A nanobody against a cyanobacterial Rubisco small subunit

An aspartate near the end of the chain was the only charged side chain at this site on the small subunit of ribulose bisphosphate carboxylase (Rubisco) from Cyanophyceae. Around it lay a mixture of hydrophobic and uncharged polar residues.

Target sequence: MNGSLTIAWIREVLSQKFYIGVEQADTRRFRANSWSDCGVIRATQEEEAIAAVAQLLQRYPHQYVRLFSINPGTRQRGSGLVIQQPDVL

Starting nanobody: EVQLVESGGGLVQAGGSLRLSCAASGSNSNFFNVRWYRQAPGKQRELVASILFTLSTNYVDSVKGRFTISRDNAENTLYLQMNSLKPEDTAVYYCWDLREGDGLYSYWGQGTQVTVSS

A model of the two together, with the target as the first chain:
Amino acid sequence: MNGSLTIAWIREVLSQKFYIGVEQADTRRFRANSWSDCGVIRATQEEEAIAAVAQLLQRYPHQYVRLFSINPGTRQRGSGLVIQQPDVL
Amino acid sequence: EVQLVESGGGLVQAGGSLRLSCAASGSNSNFFNVRWYRQAPGKQRELVASILFTLSTNYVDSVKGRFTISRDNAENTLYLQMNSLKPEDTAVYYCWDLREGDGLYSYWGQGTQVTVSS
């Protein structure tokens, strides 16, 4: 159950007291590295952050979705993880 | 590499039930997100049900209260319980499986026919 790479990544980001940025892209924008901003998850509790990520995956069910860490002090964008790809044949 | 094999389809009278299974084989990667789709003749493939890594589920309105998606991690198998079936549910049903491993990989099953007679 807790073997998810996405959950492990979220846990690490929250342990650093960082926020989670979210972006989405269709295939064309993904190939052009042109992501659309989906907002920032500022949750401090793992369960809350996971629920927010799940909600965004449901909102963009046919898109690439990626997460990235945000240092709130420096506003620098950190490591990222793509957690969804399109459901095409 | 993962292979998905759907089963459990068939012919059933309206009001009846079927349980579709989607067995995954060939990998030790973890389930991440799972979906069932269906495609009726002459129509586009539509999303029917999903279950996320959080176990949160979602359904298309036409099946809410009648269909239940679930998974069994120990058996590496996904299910769609279909109750109160209607002729409109007649379609080929496909599972789609997004898995986490040494990357992110998605797989389609080959489909199982469900036919609901009036």
């Amino acid at each position: 159950m807790n073997g998810s790479l996405t959950i492990a990544w979220i846990r690490e980001v929250l342990s650093q007291k960082f926020y989670i940025g979210v972006e989405q892209a269709d295939t064309r924008r993904f190939r052009a590295n042109s992501w659309s901003d989906c907002g920032v998850i500022r949750a401090t509790q793992e369960e809350e952050a996971i629920a927010a990520v799940a909600q965004l995956l449901q909102r963009y069910p046919h898109q690439y979705v990626r997460l990235f860490s945000i240092n709130p002090g420096t506003r620098q964008r950190g490591s990222g993880l793509v957690i969804q790809q399109p459901d095409v044949l | 590499e993962v292979q998905l094999v759907e089963s459990g389809g068939g012919l059933v009278q309206a009001g009846g039930s079927l349980r579709l299974s989607c067995a995954a084989s060939g990998s030790n990667s973890n389930f991440f997100n799972v979906r069932w789709y269906r495609q009726a003749p002459g129509k586009q493939r539509e999303l029917v049900a999903s279950i996320l890594f959080t176990l949160s589920t979602n359904y298309v309105d036409s099946v809410k209260g009648r269909f239940t998606i679930s998974r069994d991690n120990a058996e590496n198998t996904l299910y769609l319980q279909m109750n109160s079936l209607k002729p409109e549910d007649t379609a080929v049903y496909y599972c789609w499986d997004l898995r986490e491993g040494d990357g992110l990989y998605s797989y389609w099953g080959q489909g199982t026919q469900v036919t609901v007679s009036s």

Every structure and outcome here was computed, with effects judged by comparing predicted interfaces, and nothing was measured. Residues are numbered sequentially along each chain, not by an antibody scheme.

That aspartate, the target's Asp87, met the nanobody's Arg35, Tyr37, Trp96 and Trp108. Of the binding loops, CDR2 lay against the target helix carrying Ala54 and Gln58, while CDR3 reached both ends of the target chain. Each trial mutated the template, meaning the best design so far.

Trial 1. L98N and E100R, both in CDR3, made the nanobody far less likely to bind, by the model. Leu98 had rested against the target's Gln85, while Glu100 had hydrogen-bonded to its Ser4 and Thr6 and to the backbone of Leu5 and Thr6. The variant could not be placed reliably. Arginine cannot replace a carboxylate as a hydrogen-bond acceptor, and asparagine offers less nonpolar surface than leucine, so either mutation could have been responsible.

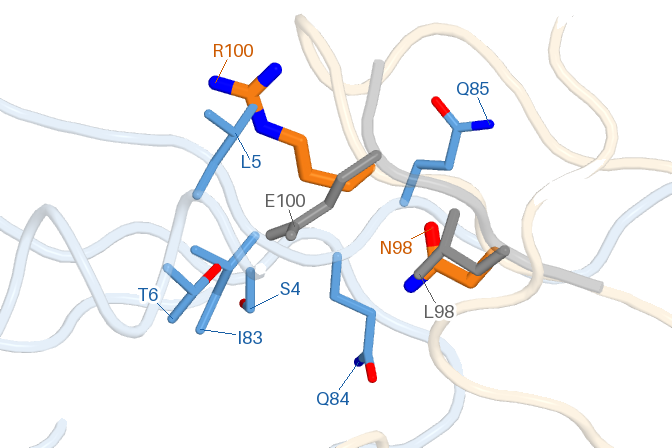
L98N and E100R laid onto the template's pose near target Ser4, Thr6 and Gln85, with old side chains gray, new ones orange and target residues blue. Each close-up shows one of several predicted models, with close polar atoms joined by dashes; the description keeps to bonds found in a majority of the models.

Trial 2. With L98T alone, the model again rated binding much less likely and found no dependable pose. Threonine is shorter and more polar than leucine, and probably could not cover the target's Gln85 in the same way. Losing Leu98 was therefore costly even with Glu100 intact.

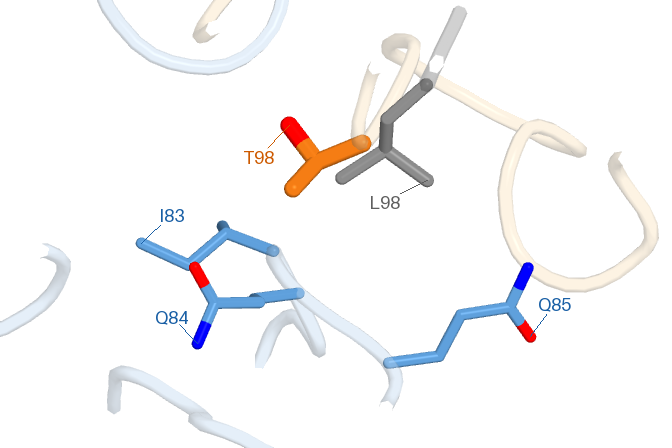
L98T beside target Ile83, Gln84 and Gln85.

Trial 3. Y105S and S106Q in CDR3 gave a design that was far more likely to bind, by the model, and it became the template. Position 105 only grazed the target's Gln85 before and after. Ser106 had hydrogen-bonded to Gln85, whereas the longer Gln106 bonded to the backbone of the target's Pro86 and Val88 and lay against Asp87 and Val88. Elsewhere, the binder's Leu52 gained contact with target Leu57, while its Phe53 lost Ile50 and Leu57 and its Arg35 lost a salt bridge to Asp87. Glutamine's reach was a plausible source of the gain, although the mutations were not separated.

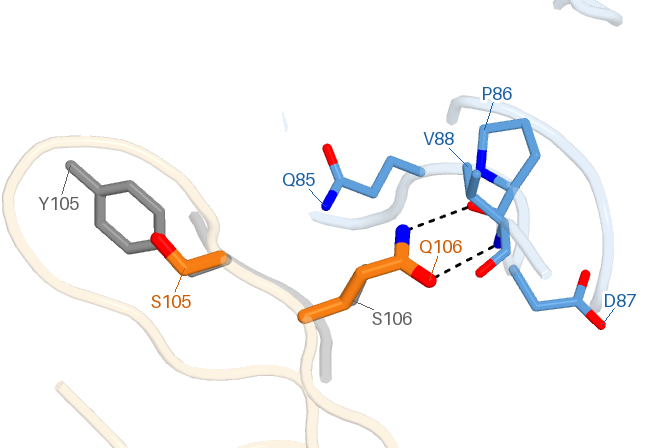
Y105S and S106Q along target Gln85, Pro86, Asp87 and Val88.

Trial 4. The CDR1 pair N30L and F32M left predicted binding much less likely. Asn30 had hydrogen-bonded to the backbone of the target's Asn2, and Phe32 had leaned on its Thr6 and Ile83. Leucine has no hydrogen-bonding side chain, and methionine trades a rigid ring for a flexible chain. No convincing complex emerged to show which mattered.

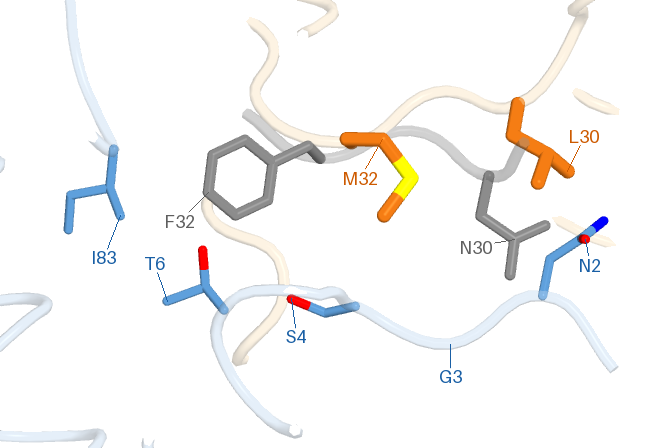
N30L and F32M laid onto the template's pose near target Asn2, Thr6 and Ile83.

Trial 5. Q106N was far less likely to bind, according to the model, and had no trustworthy pose. Asparagine keeps glutamine's amide but is one methylene shorter. The amide presumably needed that length to reach the backbone of the target's Pro86 and Val88, which supported a role for Gln106 in the earlier gain.

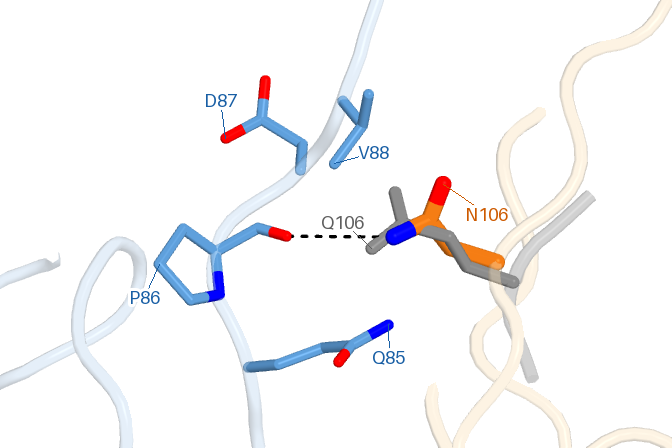
Q106N beside target Pro86, Asp87 and Val88.

Trial 6. N28K in CDR1 and G101T in CDR3 made binding less likely, by the model. Position 28 had no consistent contact with the target in either form. Gly101 had brushed the target's Leu5, and Thr101 lost even that. Threonine may have constrained the loop beside Glu100, but the contacts did little to explain the decline.

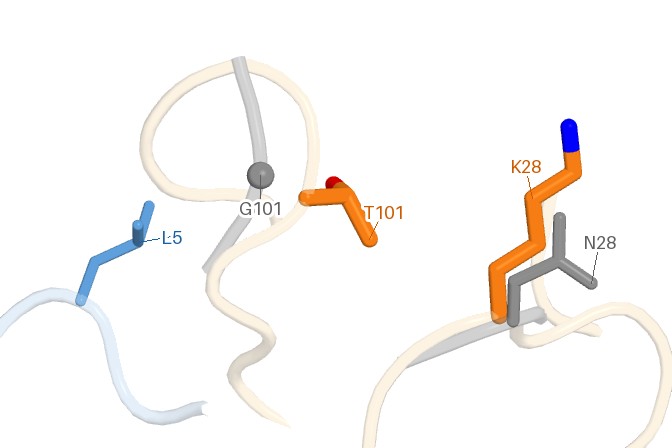
N28K and G101T, with target Leu5.

Trial 7. When F32L in CDR1 was combined with T54G in CDR2, the modelled likelihood of binding fell sharply. Phe32 had touched the target's Thr6 and Ile83, and Thr54 its Ile50 and Ala54. Both replacements removed side-chain bulk, but with two mutations and no reliable pose, neither could be singled out.

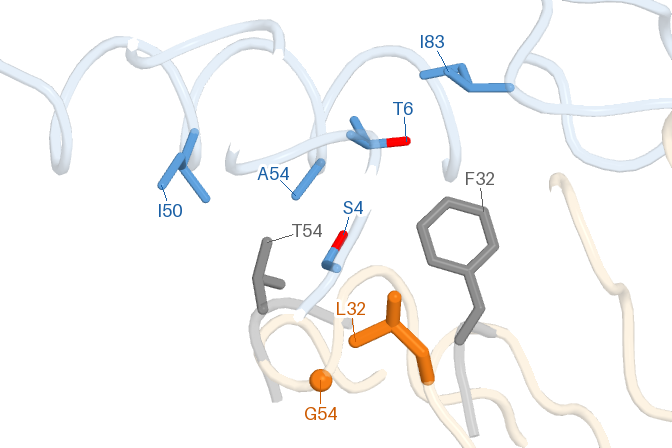
F32L and T54G laid onto the template's pose near target Thr6, Ile50, Ala54 and Ile83.

Trial 8. S56P and T57N in CDR2 were, by the model, much less likely to give binding. Ser56 had hydrogen-bonded to the target's Gln58, which Thr57 only skimmed. Proline lacks both a hydroxyl and a backbone NH and restricts loop shape, so it may have disrupted that bond. The complex was too uncertain to confirm this or to clear Asn57.

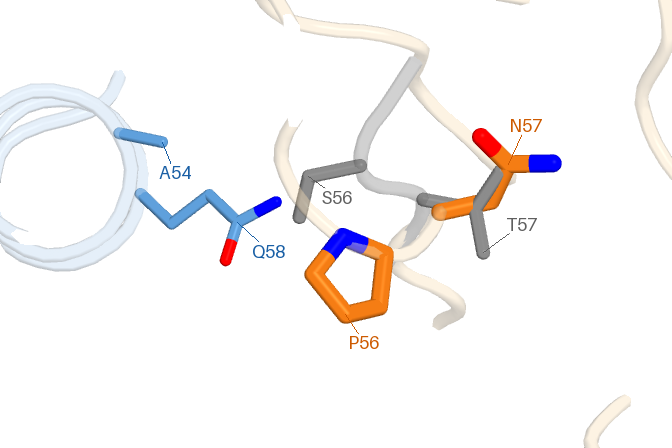
S56P and T57N laid onto the template's pose beside target Ala54 and Gln58.

Trial 9. The model judged a variant with N28H and N33W in CDR1 far less likely to bind, and could not settle on its placement. Asn28 had made no lasting target contact, and Asn33 had lain just within reach of the target's Leu57 and Ile83. Tryptophan may have been too large for that space, although the histidine's effect was not isolated.

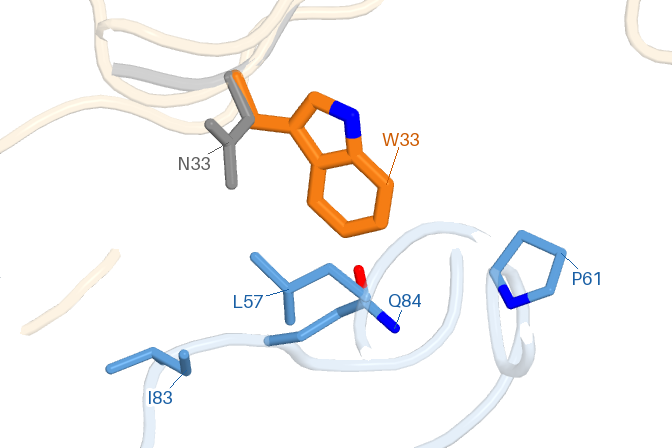
N33W laid onto the template's pose among target Leu57, Pro61, Ile83 and Gln84.

Trial 10. S56K by itself made the design much less likely to bind in the prediction, with no credible pose. The serine that had bonded to the target's Gln58 became a long, charged residue with no acidic partner on that part of the helix. Together with trial 8, this suggested that the position suited a small polar residue.

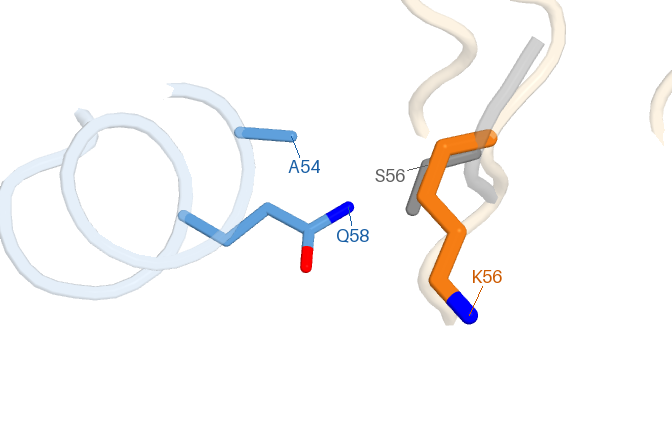
S56K laid onto the template's pose beside target Ala54 and Gln58.

Trial 11. After N30D in CDR1, binding was far less likely, by the model. Aspartate is nearly the shape of asparagine, but it is charged and its side chain cannot donate a hydrogen bond. Asn30 may have been a donor to the backbone of the target's Asn2, a role that leucine could not fill either. The variant's own pose remained unresolved.

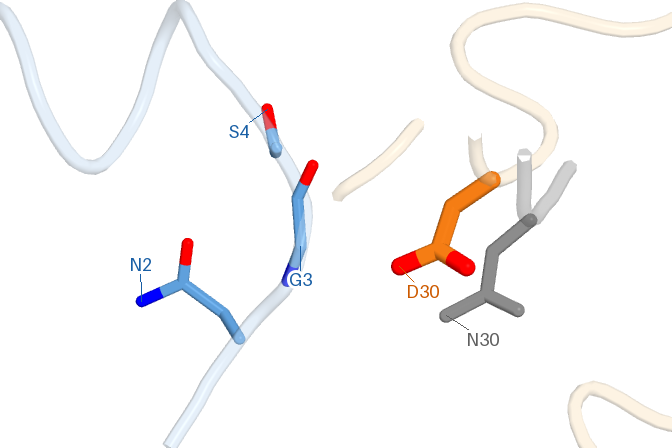
N30D near target Asn2, Gly3 and Ser4.

Trial 12. N33V, also in CDR1, gave a nanobody that the model found much less likely to bind and could not position with confidence. Asn33's faint contacts with the target's Leu57 and Ile83 did not explain so large a loss. Since valine is compact, excess bulk was an unlikely cause, and the amide or its influence on loop shape may have mattered.

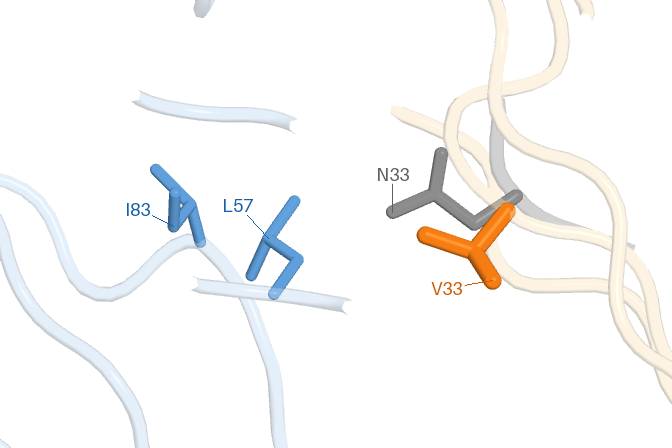
N33V beside target Leu57 and Ile83.

Trial 13. S29R in CDR1 with T54V in CDR2 sharply lowered the predicted likelihood of binding. Ser29 had no regular partner on the target, while Thr54 had rested on its Ile50 and Ala54. Valine keeps threonine's shape and should suit such nonpolar neighbours, so the old contacts offered no clear explanation, and there was no dependable new pose to inspect.

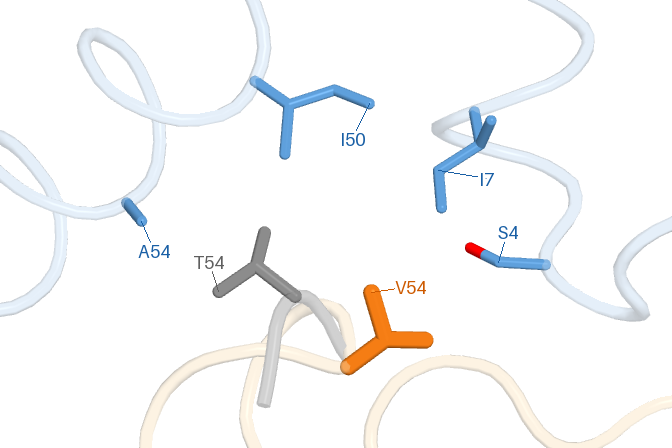
T54V near target Ile7, Ile50 and Ala54.

Trial 14. T54G and N58F in CDR2 made the nanobody more likely to bind, by the model, and both passed into the template. Gly54 gave up threonine's contacts with the target's Ile50 and Ala54. The binder's Asn58 had touched only the target's Gln58, whereas Phe58 spread across Ala54, Gln55 and Gln58, as a flat ring can along a helix. The binder's Asn33 also gained a hydrogen bond to target Gln84, its Leu47 met Pro61, and its Phe53 regained Ile50. Neither mutation was isolated, but T54G was evidently tolerable here, which cast suspicion on F32L in trial 7.

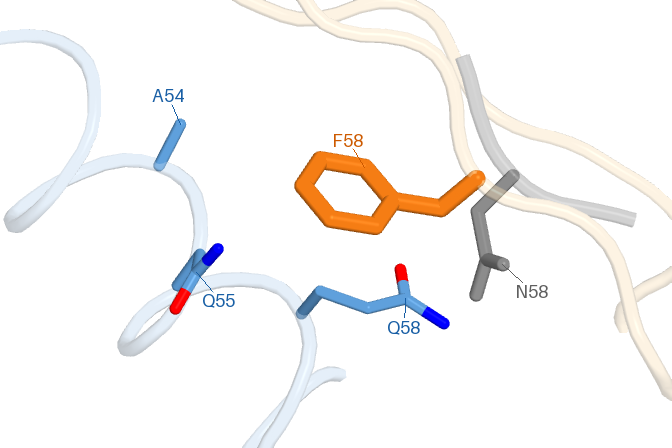
N58F beside target Ala54, Gln55 and Gln58.

Trial 15. With L104F and S105I in CDR3, the design was far less likely to bind, as modelled. Leu104 had lain along the target from Val82 to Gln85. Phe104 kept only Ile83 of those and turned to Leu5 and Leu81, while Ile105 lost serine's slight contact with Gln85. The binder's Phe32 moved from target Thr6 and Ile83 to Met1 and Ser4, its Leu55 met Met1, and its Asn33 lost the bond to Gln84. The bulkier pair seemed to have shifted the fit, and the new contacts did not compensate.

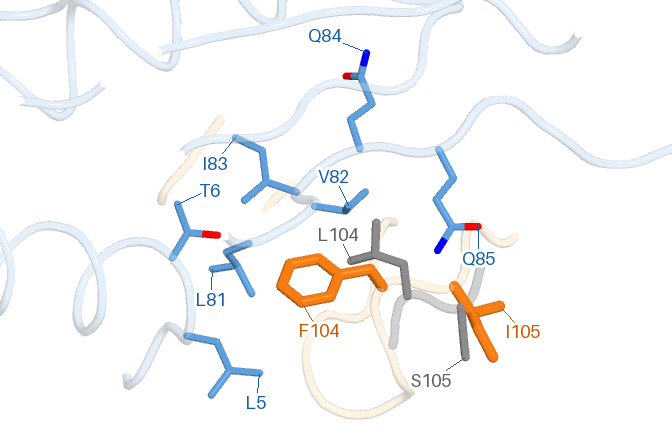
L104F and S105I near target Leu5 and the stretch from Leu81 to Gln85.

Trial 16. S50D and F53Y in CDR2 left the nanobody much less likely to bind, by the model, with its placement uncertain. Ser50 had hydrogen-bonded to the target's Gln58, and Phe53 had nestled among its Thr6, Ile7, Ile50, Val53, Ala54 and Leu57. Burying a new charge at position 50 or a hydroxyl in that largely hydrophobic patch could each have been costly.

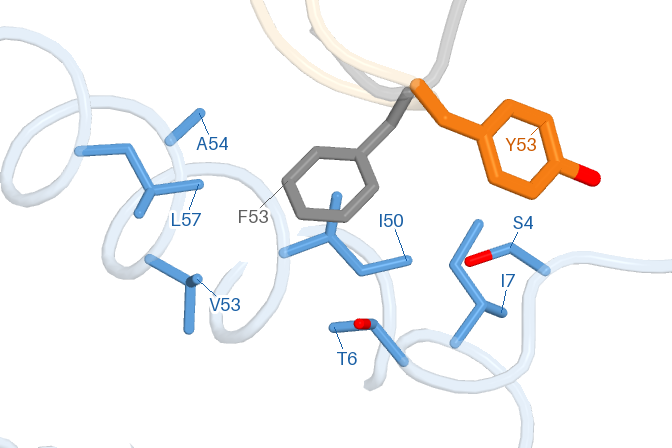
F53Y laid onto the template's pose among target Ile7, Ile50, Val53, Ala54 and Leu57.

Trial 17. L52I in CDR2 made binding more likely, by the model, and was kept. Leu52 had touched the target's Ala54 and Leu57, and Ile52 held both while adding Gln58. The binder's Ser56 now bonded to Gln58 through its backbone, and its Tyr37 reached target Leu89, although Phe32 lost Thr6 and Ile83. Isoleucine branches closer to the backbone than leucine, which may have seated the loop better against the helix.

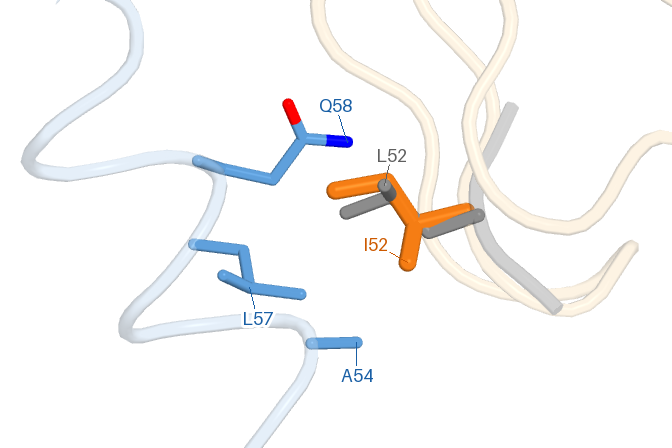
L52I against target Ala54, Leu57 and Gln58.

The best design overall carried L52I, T54G, N58F, Y105S and S106Q. By the model, it was far more likely to bind than the starting nanobody, and its interface was predicted with confidence.

Final nanobody: EVQLVESGGGLVQAGGSLRLSCAASGSNSNFFNVRWYRQAPGKQRELVASIIFGLSTFYVDSVKGRFTISRDNAENTLYLQMNSLKPEDTAVYYCWDLREGDGLSQYWGQGTQVTVSS

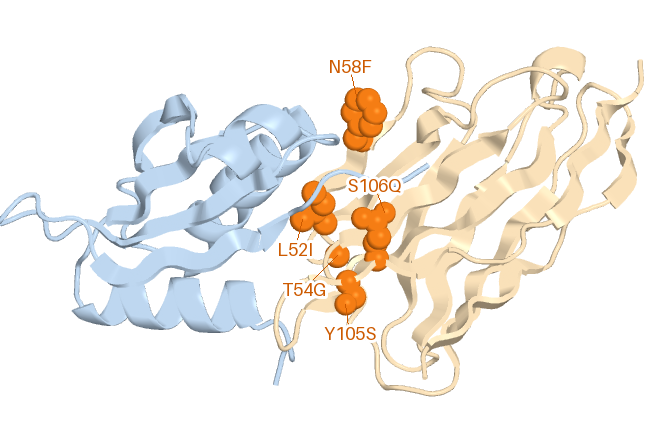
The final complex, with the target pale blue, the nanobody pale orange and the side chains that differ from the start as orange spheres.

On the target's tail, the predictions favored surrounding Asp87 with the binder's Arg35, whose salt bridge was present again at the end, a hydrogen-bonding Tyr37 and an aromatic Trp96. Glutamine at binder position 106 reached the tail's backbone, alongside Trp108. Binder leucines at 98 and 104 covered the target from Val82 to Gln85. Near the start of the target chain, Glu100 supplied hydrogen-bond acceptors, while neutral amides at binder positions 30 and 33 bonded to the Gly3 backbone and to Gln84, respectively.

On the target helix, the predictions favored hydrophobic Ile52 and Phe53, with small polar Ser50 and Ser56 beside the target's Gln58. The binder's Gly54 and Phe58 were favored as a pair, although neither made a steady contact in the final model.

The clearest changes to avoid, each predicted to be costly alone, were shortening Leu98 to threonine or Gln106 to asparagine, putting aspartate at 30 or lysine at 56, and replacing Asn33 with valine. Mutations at binder positions 32, 50, 53, 100 and 104 fared poorly only in pairs, so the case for preserving those residues was less direct.